# A minibinder interface with the glycine cleavage system H protein

The target is the glycine cleavage system H protein of *Brucella suis* biovar 1.

Target sequence: MISMANILFTEDHEWINVENGVATVGITIHAQEQLGDLVFVELPEVGRTVAKGDGVVVVESVKAASDVYAPVDGEVVEVNDAVASDPSLINQAAEGEGWLFKLKLADEGQLTGLLDKAGYEKLIG

Starting minibinder, 65 residues: SAAAFKRRARAMVRDILREYRANKDEPGFVLDYTLEKGGRDYVFYLENPTDEEVLEMTRAVLALI

Modelled complex:
């Protein structure tokens, strides 16, 4: 279970998976389906401190541009350079290899406000 | 430099996407961009582009990086 059992979601279609105080963040399969083929990703600088709700990543397709928001407070400790080089990796594996950035968490208590998978599936219908 | 070129190519991709999204329904709409690399000009031109043509154009710009 990751990796899978710790996965939470936001109402803005981000997923977050926490292991050892480090959160991996990406967009859901639902989100990449709505966006279509991605051609551009702007990742944050490593070392940036973010607050919940800050715009951290920009993704763009031919159809749309969208911000990806920080689901919780933290410090960016890693970004996925493979996605910057090939944004279609998000379309192929949004909830796996298409992850976007990792945060070192300041307060794991912030996770209690997020959706579990059942809650997220109810949200997207 | 390689880094400066990468920034220009990525900025051009964003410009292409934004212009297309703003104008795609205008009859006769044209995307016309030129990117200089190493003393050569690379021309990216589409009349009345489709989503697929714009996707291919933006990928072609990025492939020069």
């Amino acid at each position: 279970m990751i990796s899978m059992a710790n996965i939470l979601f936001t109402e803005d279609h981000e997923w977050i998976n926490v292991e050892n105080g480090v959160a991996t963040v990406g967009i859901t399969i639902h989100a990449q389906e709505q966006l279509g083929d991605l051609v551009f990703v702007e990742l944050p600088e490593v070392g940036r401190t973010v607050a919940k709700g800050d715009g951290v990543v920009v993704v763009e397709s031919v159809k749309a541009a969208s911000d990806v928001y920080a689901p919780v407070d933290g410090e960016v400790v890693e970004v996925n350079d493979a996605v910057a080089s090939d944004p279609s990796l998000i379309n192929q594996a949004a909830e796996g290899e298409g992850w976007l950035f990792k945060l070192k968490l300041a307060d794991e208590g912030q996770l209690t406000g997020l959706l579990d998978k059942a809650g997220y599936e109810k949200l997207i219908g | 430099s390689a880094a400066a070129f990468k920034r220009r190519a990525r900025a051009m991709v964003r410009d292409i996407l934004r212009e297309y999204r703003a104008n795609k329904d205008e009859p006769g709409f044209v995307l016309d961009y030129t990117l200089e690399k190493g003393g050569r000009d690379y021309v990216f031109y589409l009349e009345n582009p489709t989503d697929e043509e714009v996707l291919e154009m933006t990928r072609a710009v990025l492939a020069l990086i």

The target's site combines the hydrophobic strand residues Val39 and Phe40 with a loop bearing Val62, bordered by the acidic Asp37, Glu42 and Glu60. The binder meets it with two helices, the first presenting Arg10, Val13, Arg14, Leu17, Tyr20 and Arg21, and the second Asp51, Val54 and Leu55. All structures and binding effects described here are predicted by computation rather than measured in a laboratory.

## Binder positions along the target's strands

The first design carries the swap L62H in the second helix, where the binder's Leu62 only grazes target Val39. Predicted binding is reduced. The histidine hydrogen-bonds to the backbone of Val39 and rests against target Pro87, but these contacts probably do not repay the cost of placing a polar ring among nonpolar neighbours.

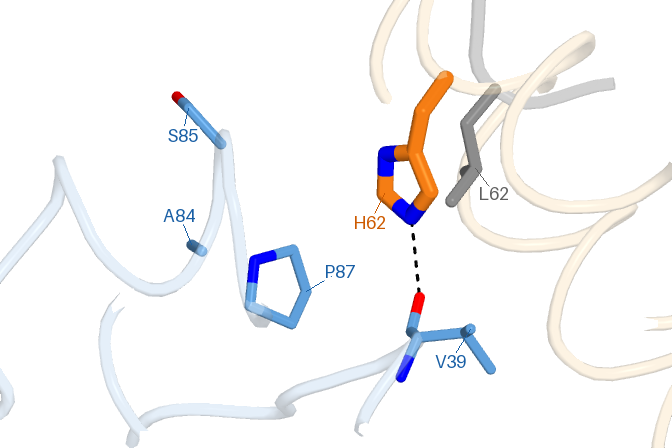
L62H beside target Val39, Ala84, Ser85 and Pro87, with the old side chain in gray, the new one in orange and target residues in blue. Here and below, any dashes link polar atoms that lie close in one sampled model; the text counts only contacts that most of the models share.

The next design combines L62F at that position with R10Y in the first helix. The binder's Arg10 lies against target Phe40, hydrogen-bonds to the backbone of Val41 and forms a salt bridge with Glu42. Computed binding goes down sharply, and no reliable bound arrangement emerges. The aromatic rings may be hard to accommodate, although this design cannot separate their effects.

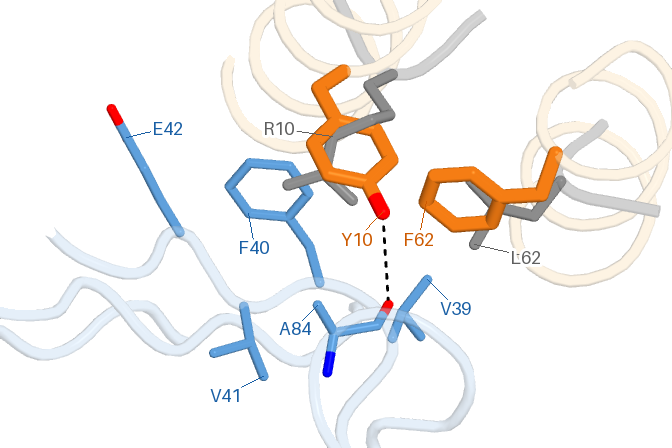
R10Y and L62F with target Val39, Phe40, Val41, Glu42 and Ala84.

## Around the target's Val62 loop

L17E changes a first-helix leucine that nestles among target Val39, Glu60 and Val62. The result is a far poorer predicted binder than the start, and it cannot be placed on the target with confidence. A carboxylate here would probably lose its surrounding water against the valines while being repelled by Glu60.

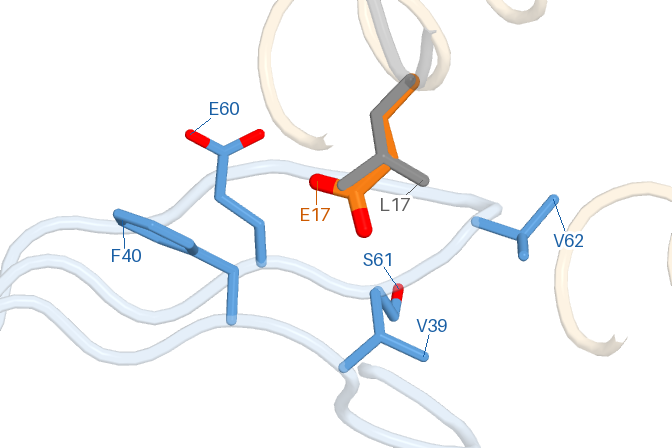
L17E laid onto the earlier design's pose, with target Val39, Phe40, Glu60, Ser61 and Val62.

In the second helix, V54I enlarges a valine that touches target Val62. Predicted binding is essentially unchanged, and the swap is not kept. Isoleucine makes the same contact, which suggests that the extra carbon fits but finds little more surface to cover.

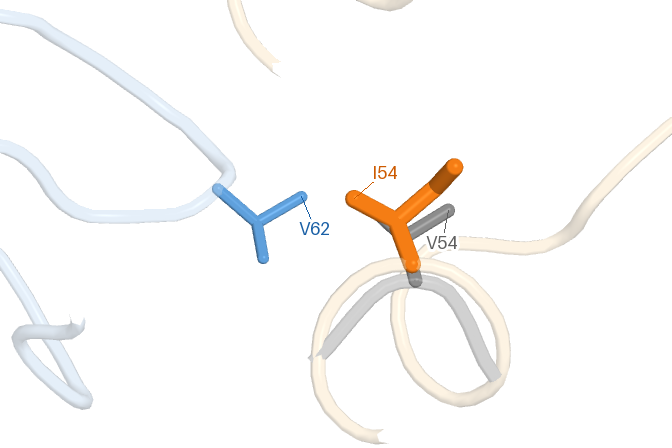
V54I next to target Val62.

R21L replaces a first-helix arginine that pairs with target Glu60, hydrogen-bonds to the backbone of Ser61 and lies along Val62, Lys63 and Ala64. Computed binding falls steeply, leaving no dependable model of the complex. Leucine offers neither the charge nor the hydrogen-bond donors of arginine, so these probably secure the binder to the loop.

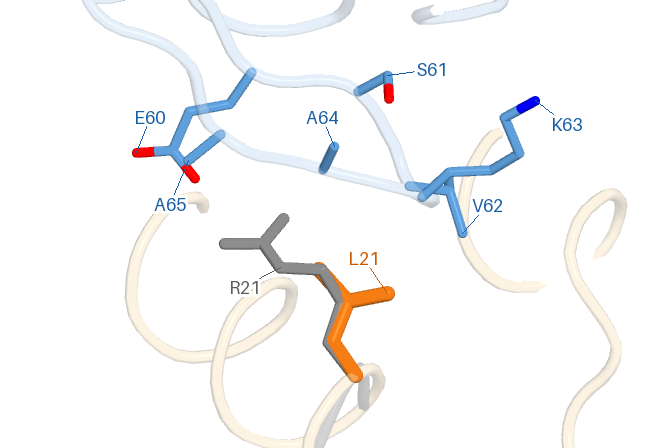
R21L superimposed on the earlier design's pose, with target residues Glu60 through Ala65.

## The face over target Val39 and Phe40

R10Y now appears alone, replacing the arginine that contacts target Phe40, Val41 and Glu42. Predicted binding is greatly reduced relative to the start, and the binder's placement is uncertain. This swap is therefore enough to cause a large loss without L62F. A bulky, rigid ring may fit poorly where a flexible side chain can adapt.

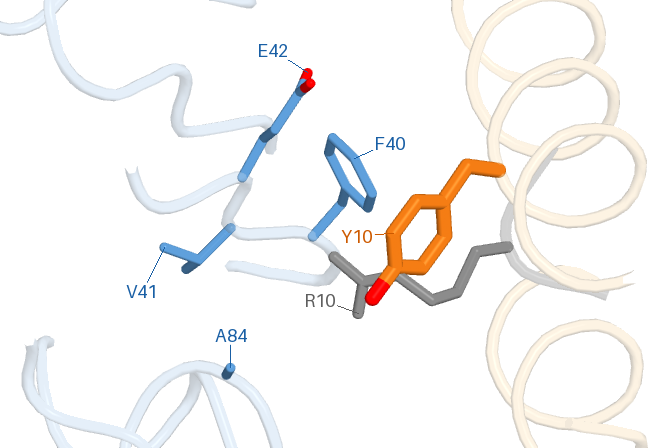
R10Y with target Phe40, Val41, Glu42 and Ala84.

Another design changes the same arginine by R10E and adds L55F, at a second-helix leucine touching target Asp37, Val39 and Val62. It is a poorer predicted binder. The new phenylalanine keeps those partners, but the glutamate retains only the contact with target Phe40, and binder Leu17 parts from Val39. An acid near target Glu42 is plausibly unfavourable, though either swap could contribute.

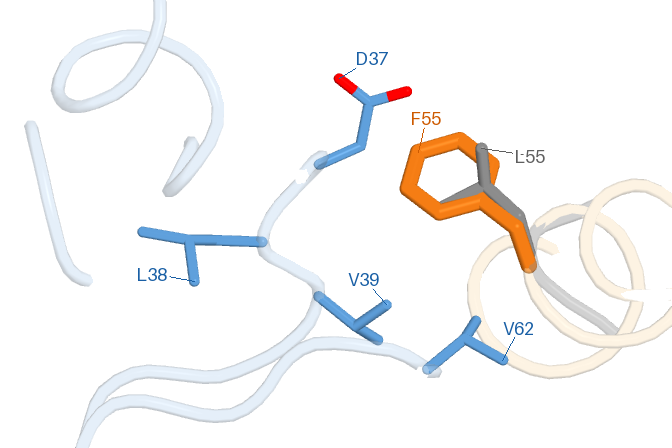
L55F among target Asp37, Leu38, Val39 and Val62.

V13I and T58A alter both helices together. Binder Val13 sits against target Phe40, while Thr58 only brushes target Val39. Predicted binding is improved, and this becomes the best design so far. Both new side chains contact Val39, binder Arg59 gains a salt bridge with target Asp37, and binder Leu62 settles against target Val39 and Pro87. Meanwhile, binder Arg10 leaves Phe40, and binder Arg14 loses its salt bridge with target Glu60. A larger residue on one helix and a smaller one on the other may seat the pair better around Val39, but neither swap can be credited alone.

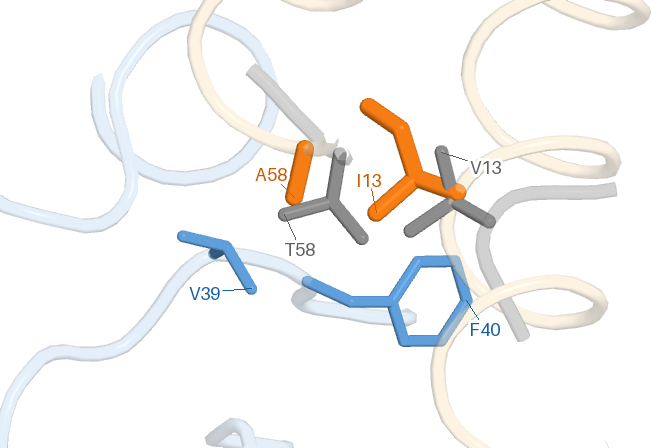
V13I and T58A with target Val39 and Phe40.

## The binder's arginines

With Ile13 and Ala58 carried forward, R21E reverses the charge of the arginine that still engages target Glu60, the Ser61 backbone, Val62 and Ala64. Computed binding drops heavily, with no trustworthy bound position. Like leucine, glutamate cannot supply the arginine's polar contacts, and it probably adds repulsion from Glu60.

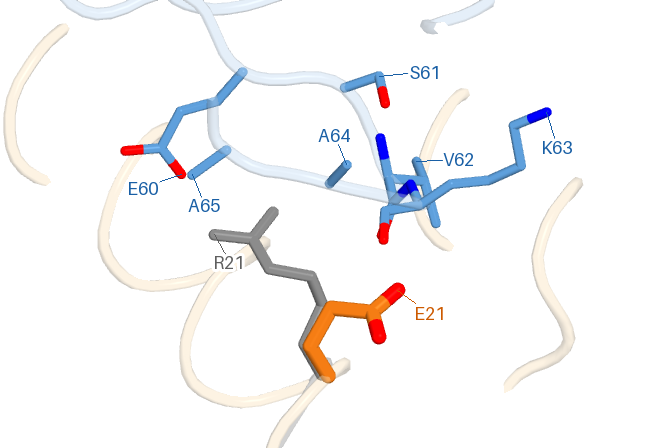
R21E laid onto the earlier design's pose, alongside target residues Glu60 through Ala65.

R10Q puts a neutral amide in place of Arg10, which in the best design so far rests against target Ala84. Computed binding goes up, and the swap is kept. Gln10 hydrogen-bonds to the backbone of Ala84, and binder Lys6 gains a hydrogen bond to target Ser85. Positive charge thus seems unnecessary at position 10 in this setting. Glutamine may suit it by donating a hydrogen bond without the bulk of tyrosine or the charge of glutamate.

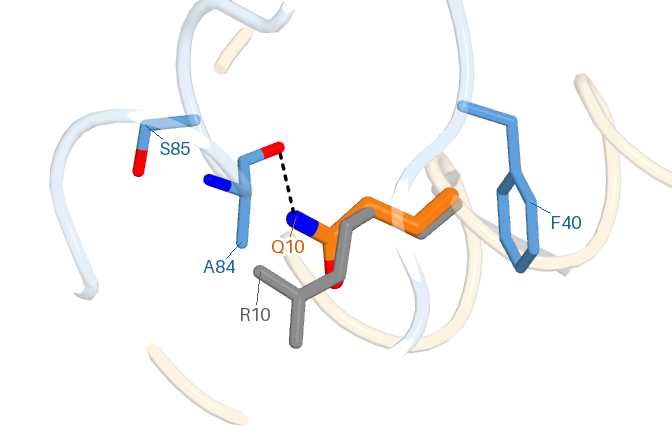
R10Q near target Phe40, Ala84 and Ser85.

R40E reverses a charge on the binder's second strand, where Arg40 has no lasting contact with the target. Predicted binding stays about level, so the arginine remains. The glutamate makes no stable contact either, consistent with a position outside the interface.

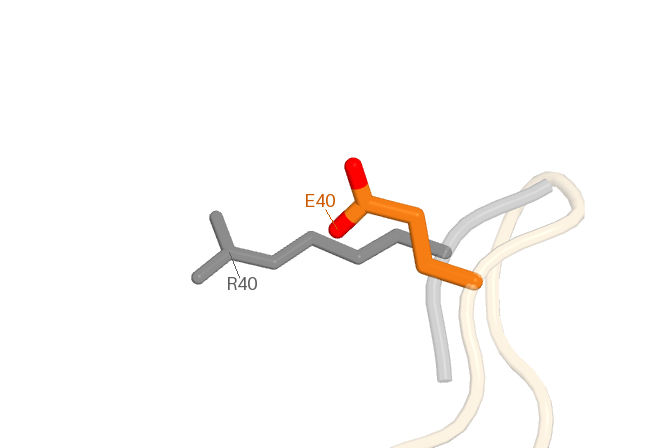
R40E, with no target residue close enough to be drawn.

## The middle of the first helix

L17Q is paired with V54I in the next design. Binder Leu17 now touches target Val39, Glu60, Ser61 and Val62, and binder Val54 touches Val62. Predicted binding is much reduced. Gln17 stays against Val39 and Ser61 and hydrogen-bonds to the Val62 backbone, while Ile54 keeps the valine's contact. Binder Arg14 gains a salt bridge with target Glu42, but binder Leu55 loses Val62. Since V54I alone made little difference in the starting design, the likelier cause is a polar amide in a hydrophobic position.

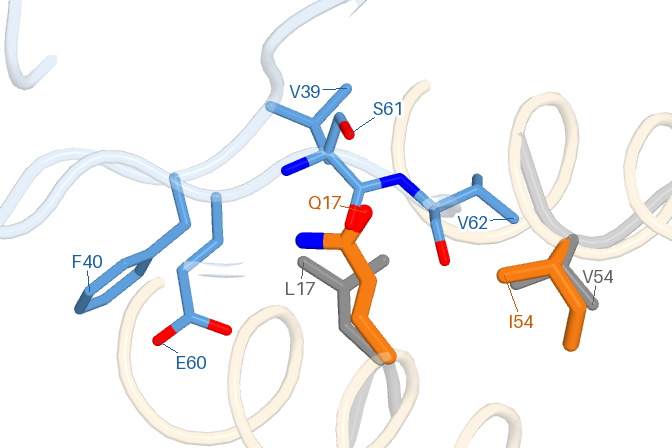
L17Q and V54I with target Val39, Phe40, Glu60, Ser61 and Val62.

R14I places a branched hydrophobic residue where the binder's Arg14 lies against target Phe40. This is a far poorer predicted binder than the best design so far. Isoleucine still touches Phe40, but binder Leu62 loses target Val39. The contacts hardly explain so large an effect; the loss of positive charge near the target's acids may matter.

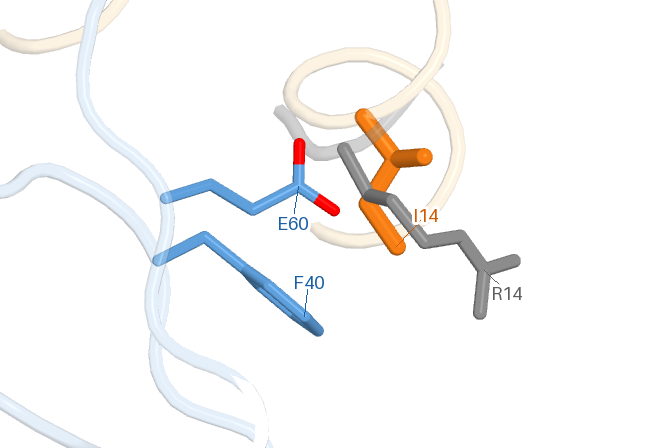
R14I beside target Phe40 and Glu60.

R14K exchanges the same arginine over target Phe40 for lysine. Computed binding holds roughly steady, and Arg14 is retained. Lysine preserves the Phe40 contact and forms a salt bridge with target Glu42. Taken with the isoleucine result, this suggests a preference for a long, flexible, positive side chain.

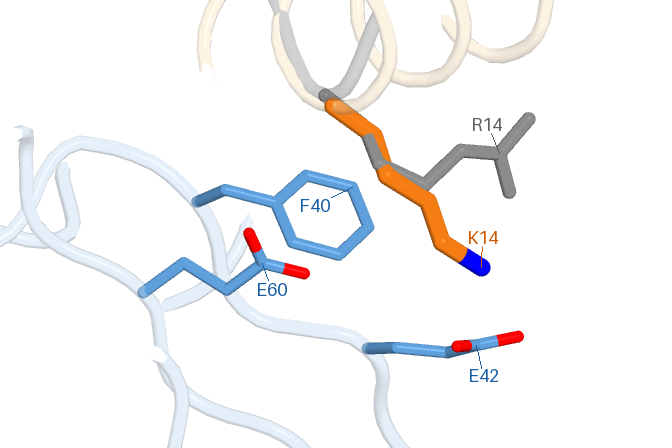
R14K with target Phe40, Glu42 and Glu60.

## Near the binder's termini

V61I lengthens a valine in the binder's second helix that has no persistent contact with the target. The design is a better predicted binder and becomes the best design so far. Ile61 makes no persistent contact either, so the interface does not explain the gain. Better packing within the binder or a more stable helix is possible.

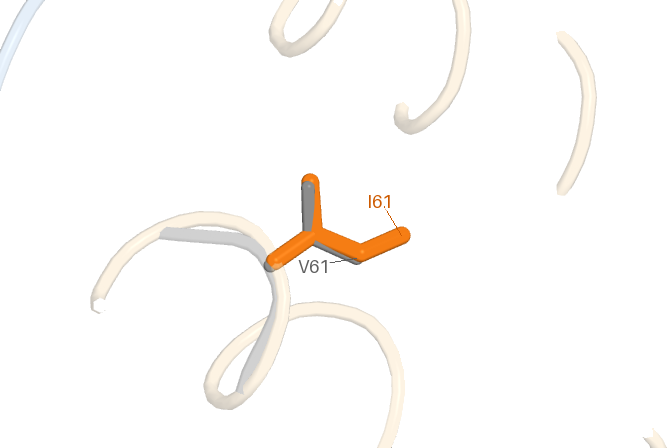
V61I, with no target residue near enough to appear.

K6A trims the first-helix lysine that touches and hydrogen-bonds to target Ser85. Predicted binding is about the same, and the swap is not carried forward. Alanine has no regular target partner, which implies that the lysine's contacts at this edge contribute little.

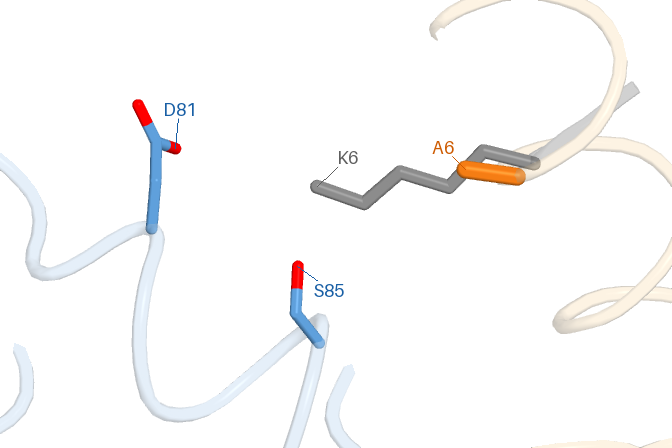
K6A near target Asp81 and Ser85.

L62K introduces a charge where the binder's Leu62 covers target Val39 and Pro87. Computed binding goes down by a wide margin. The lysine instead hydrogen-bonds to the backbone of target Ala84 and touches Ser85. Binder Lys6 and Gln10 lose their hydrogen bonds to those residues, and binder Ile13 leaves Val39 as Leu55 gains it. As with histidine, a new hydrogen bond appears to be a poor exchange for a hydrophobic side chain.

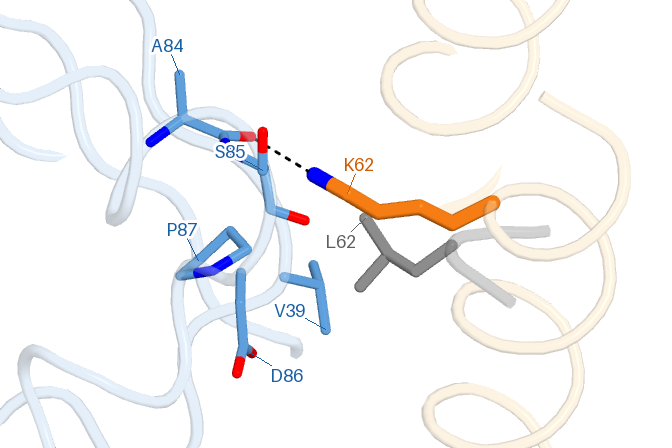
L62K with target Val39, Ala84, Ser85, Asp86 and Pro87.

## Between target Asp37, Val39 and Val62

L55R replaces the second-helix leucine resting on target Asp37 and Val62. Predicted binding is reduced, even though the arginine forms a salt bridge with Asp37 and contacts Val39 and Val62. Binder Ile13 shifts from target Val39 to Phe40, and the hydrogen bonds from binder Lys6 and Gln10 disappear. The longer side chain may nudge the binder out of its preferred position.

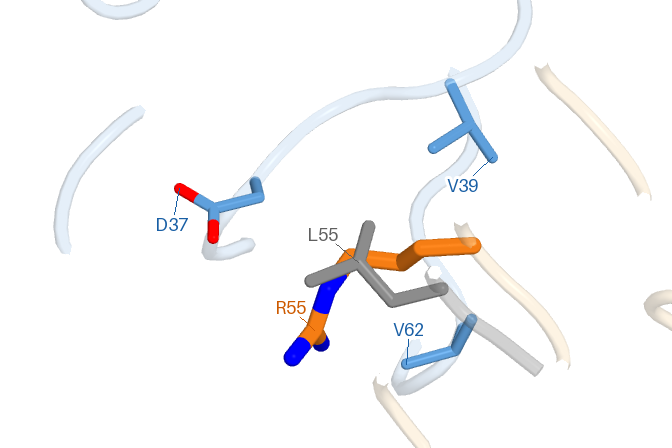
L55R among target Asp37, Val39 and Val62.

L17E is combined with A58L, changing both the leucine that contacts target Val39, Glu60, Ser61 and Val62 and the alanine against Val39. The design is a much poorer predicted binder, and its position on the target is unresolved. L17E alone caused a large loss in the starting design and could account for this one, so the effect of leucine at position 58 remains unknown.

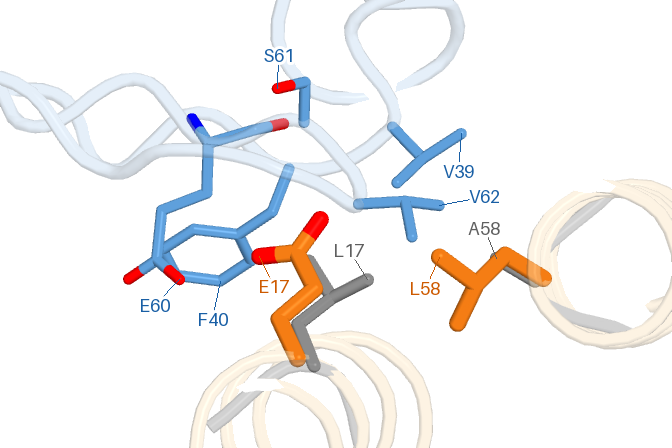
L17E and A58L overlaid on the earlier design's pose, with target Val39, Phe40, Glu60, Ser61 and Val62.

## The interface as a whole

The best design overall carries R10Q, V13I, T58A and V61I. It is a far better predicted binder than the start, and its interface is modelled with confidence.

Final sequence: SAAAFKRRAQAMIRDILREYRANKDEPGFVLDYTLEKGGRDYVFYLENPTDEEVLEMARAILALI

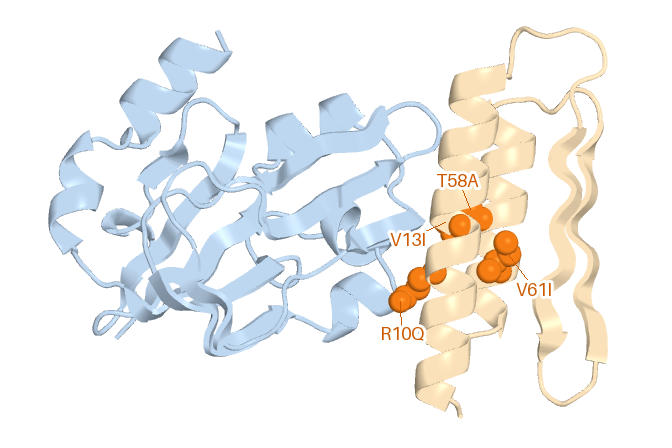
The whole final complex, with the target in pale blue, the binder in pale orange and side chains that differ from the start as orange spheres.

The predictions favour a hydrophobic centre over target Val39 and Val62. Binder Leu17 spans both, while Tyr20, Val54 and Leu55 gather around Val62 alongside Asp51. Binder Ile13 and the small Ala58, favoured as a pair, cover Val39 together with Leu62, which also reaches target Pro87. Away from these contacts, isoleucine is preferred to valine at binder position 61.

Around that centre, the predictions favour positive side chains facing the target's acids. Binder Arg21 holds target Glu60 and the adjoining loop, and position 14 accepts arginine or lysine over target Phe40. Binder Arg18 and Arg59 pair with target Glu60 and Asp37 respectively, although neither is tested by a swap. At binder position 10, glutamine is preferred, touching target Phe40 and hydrogen-bonding to the Ala84 backbone.

The same predictions argue against polar or charged residues at binder positions 17 and 62, replacing the positive side chains at 14 and 21, tyrosine at 10 and arginine at 55. In these designs, a hydrogen bond or salt bridge gained by giving up an interface leucine comes with lower predicted binding.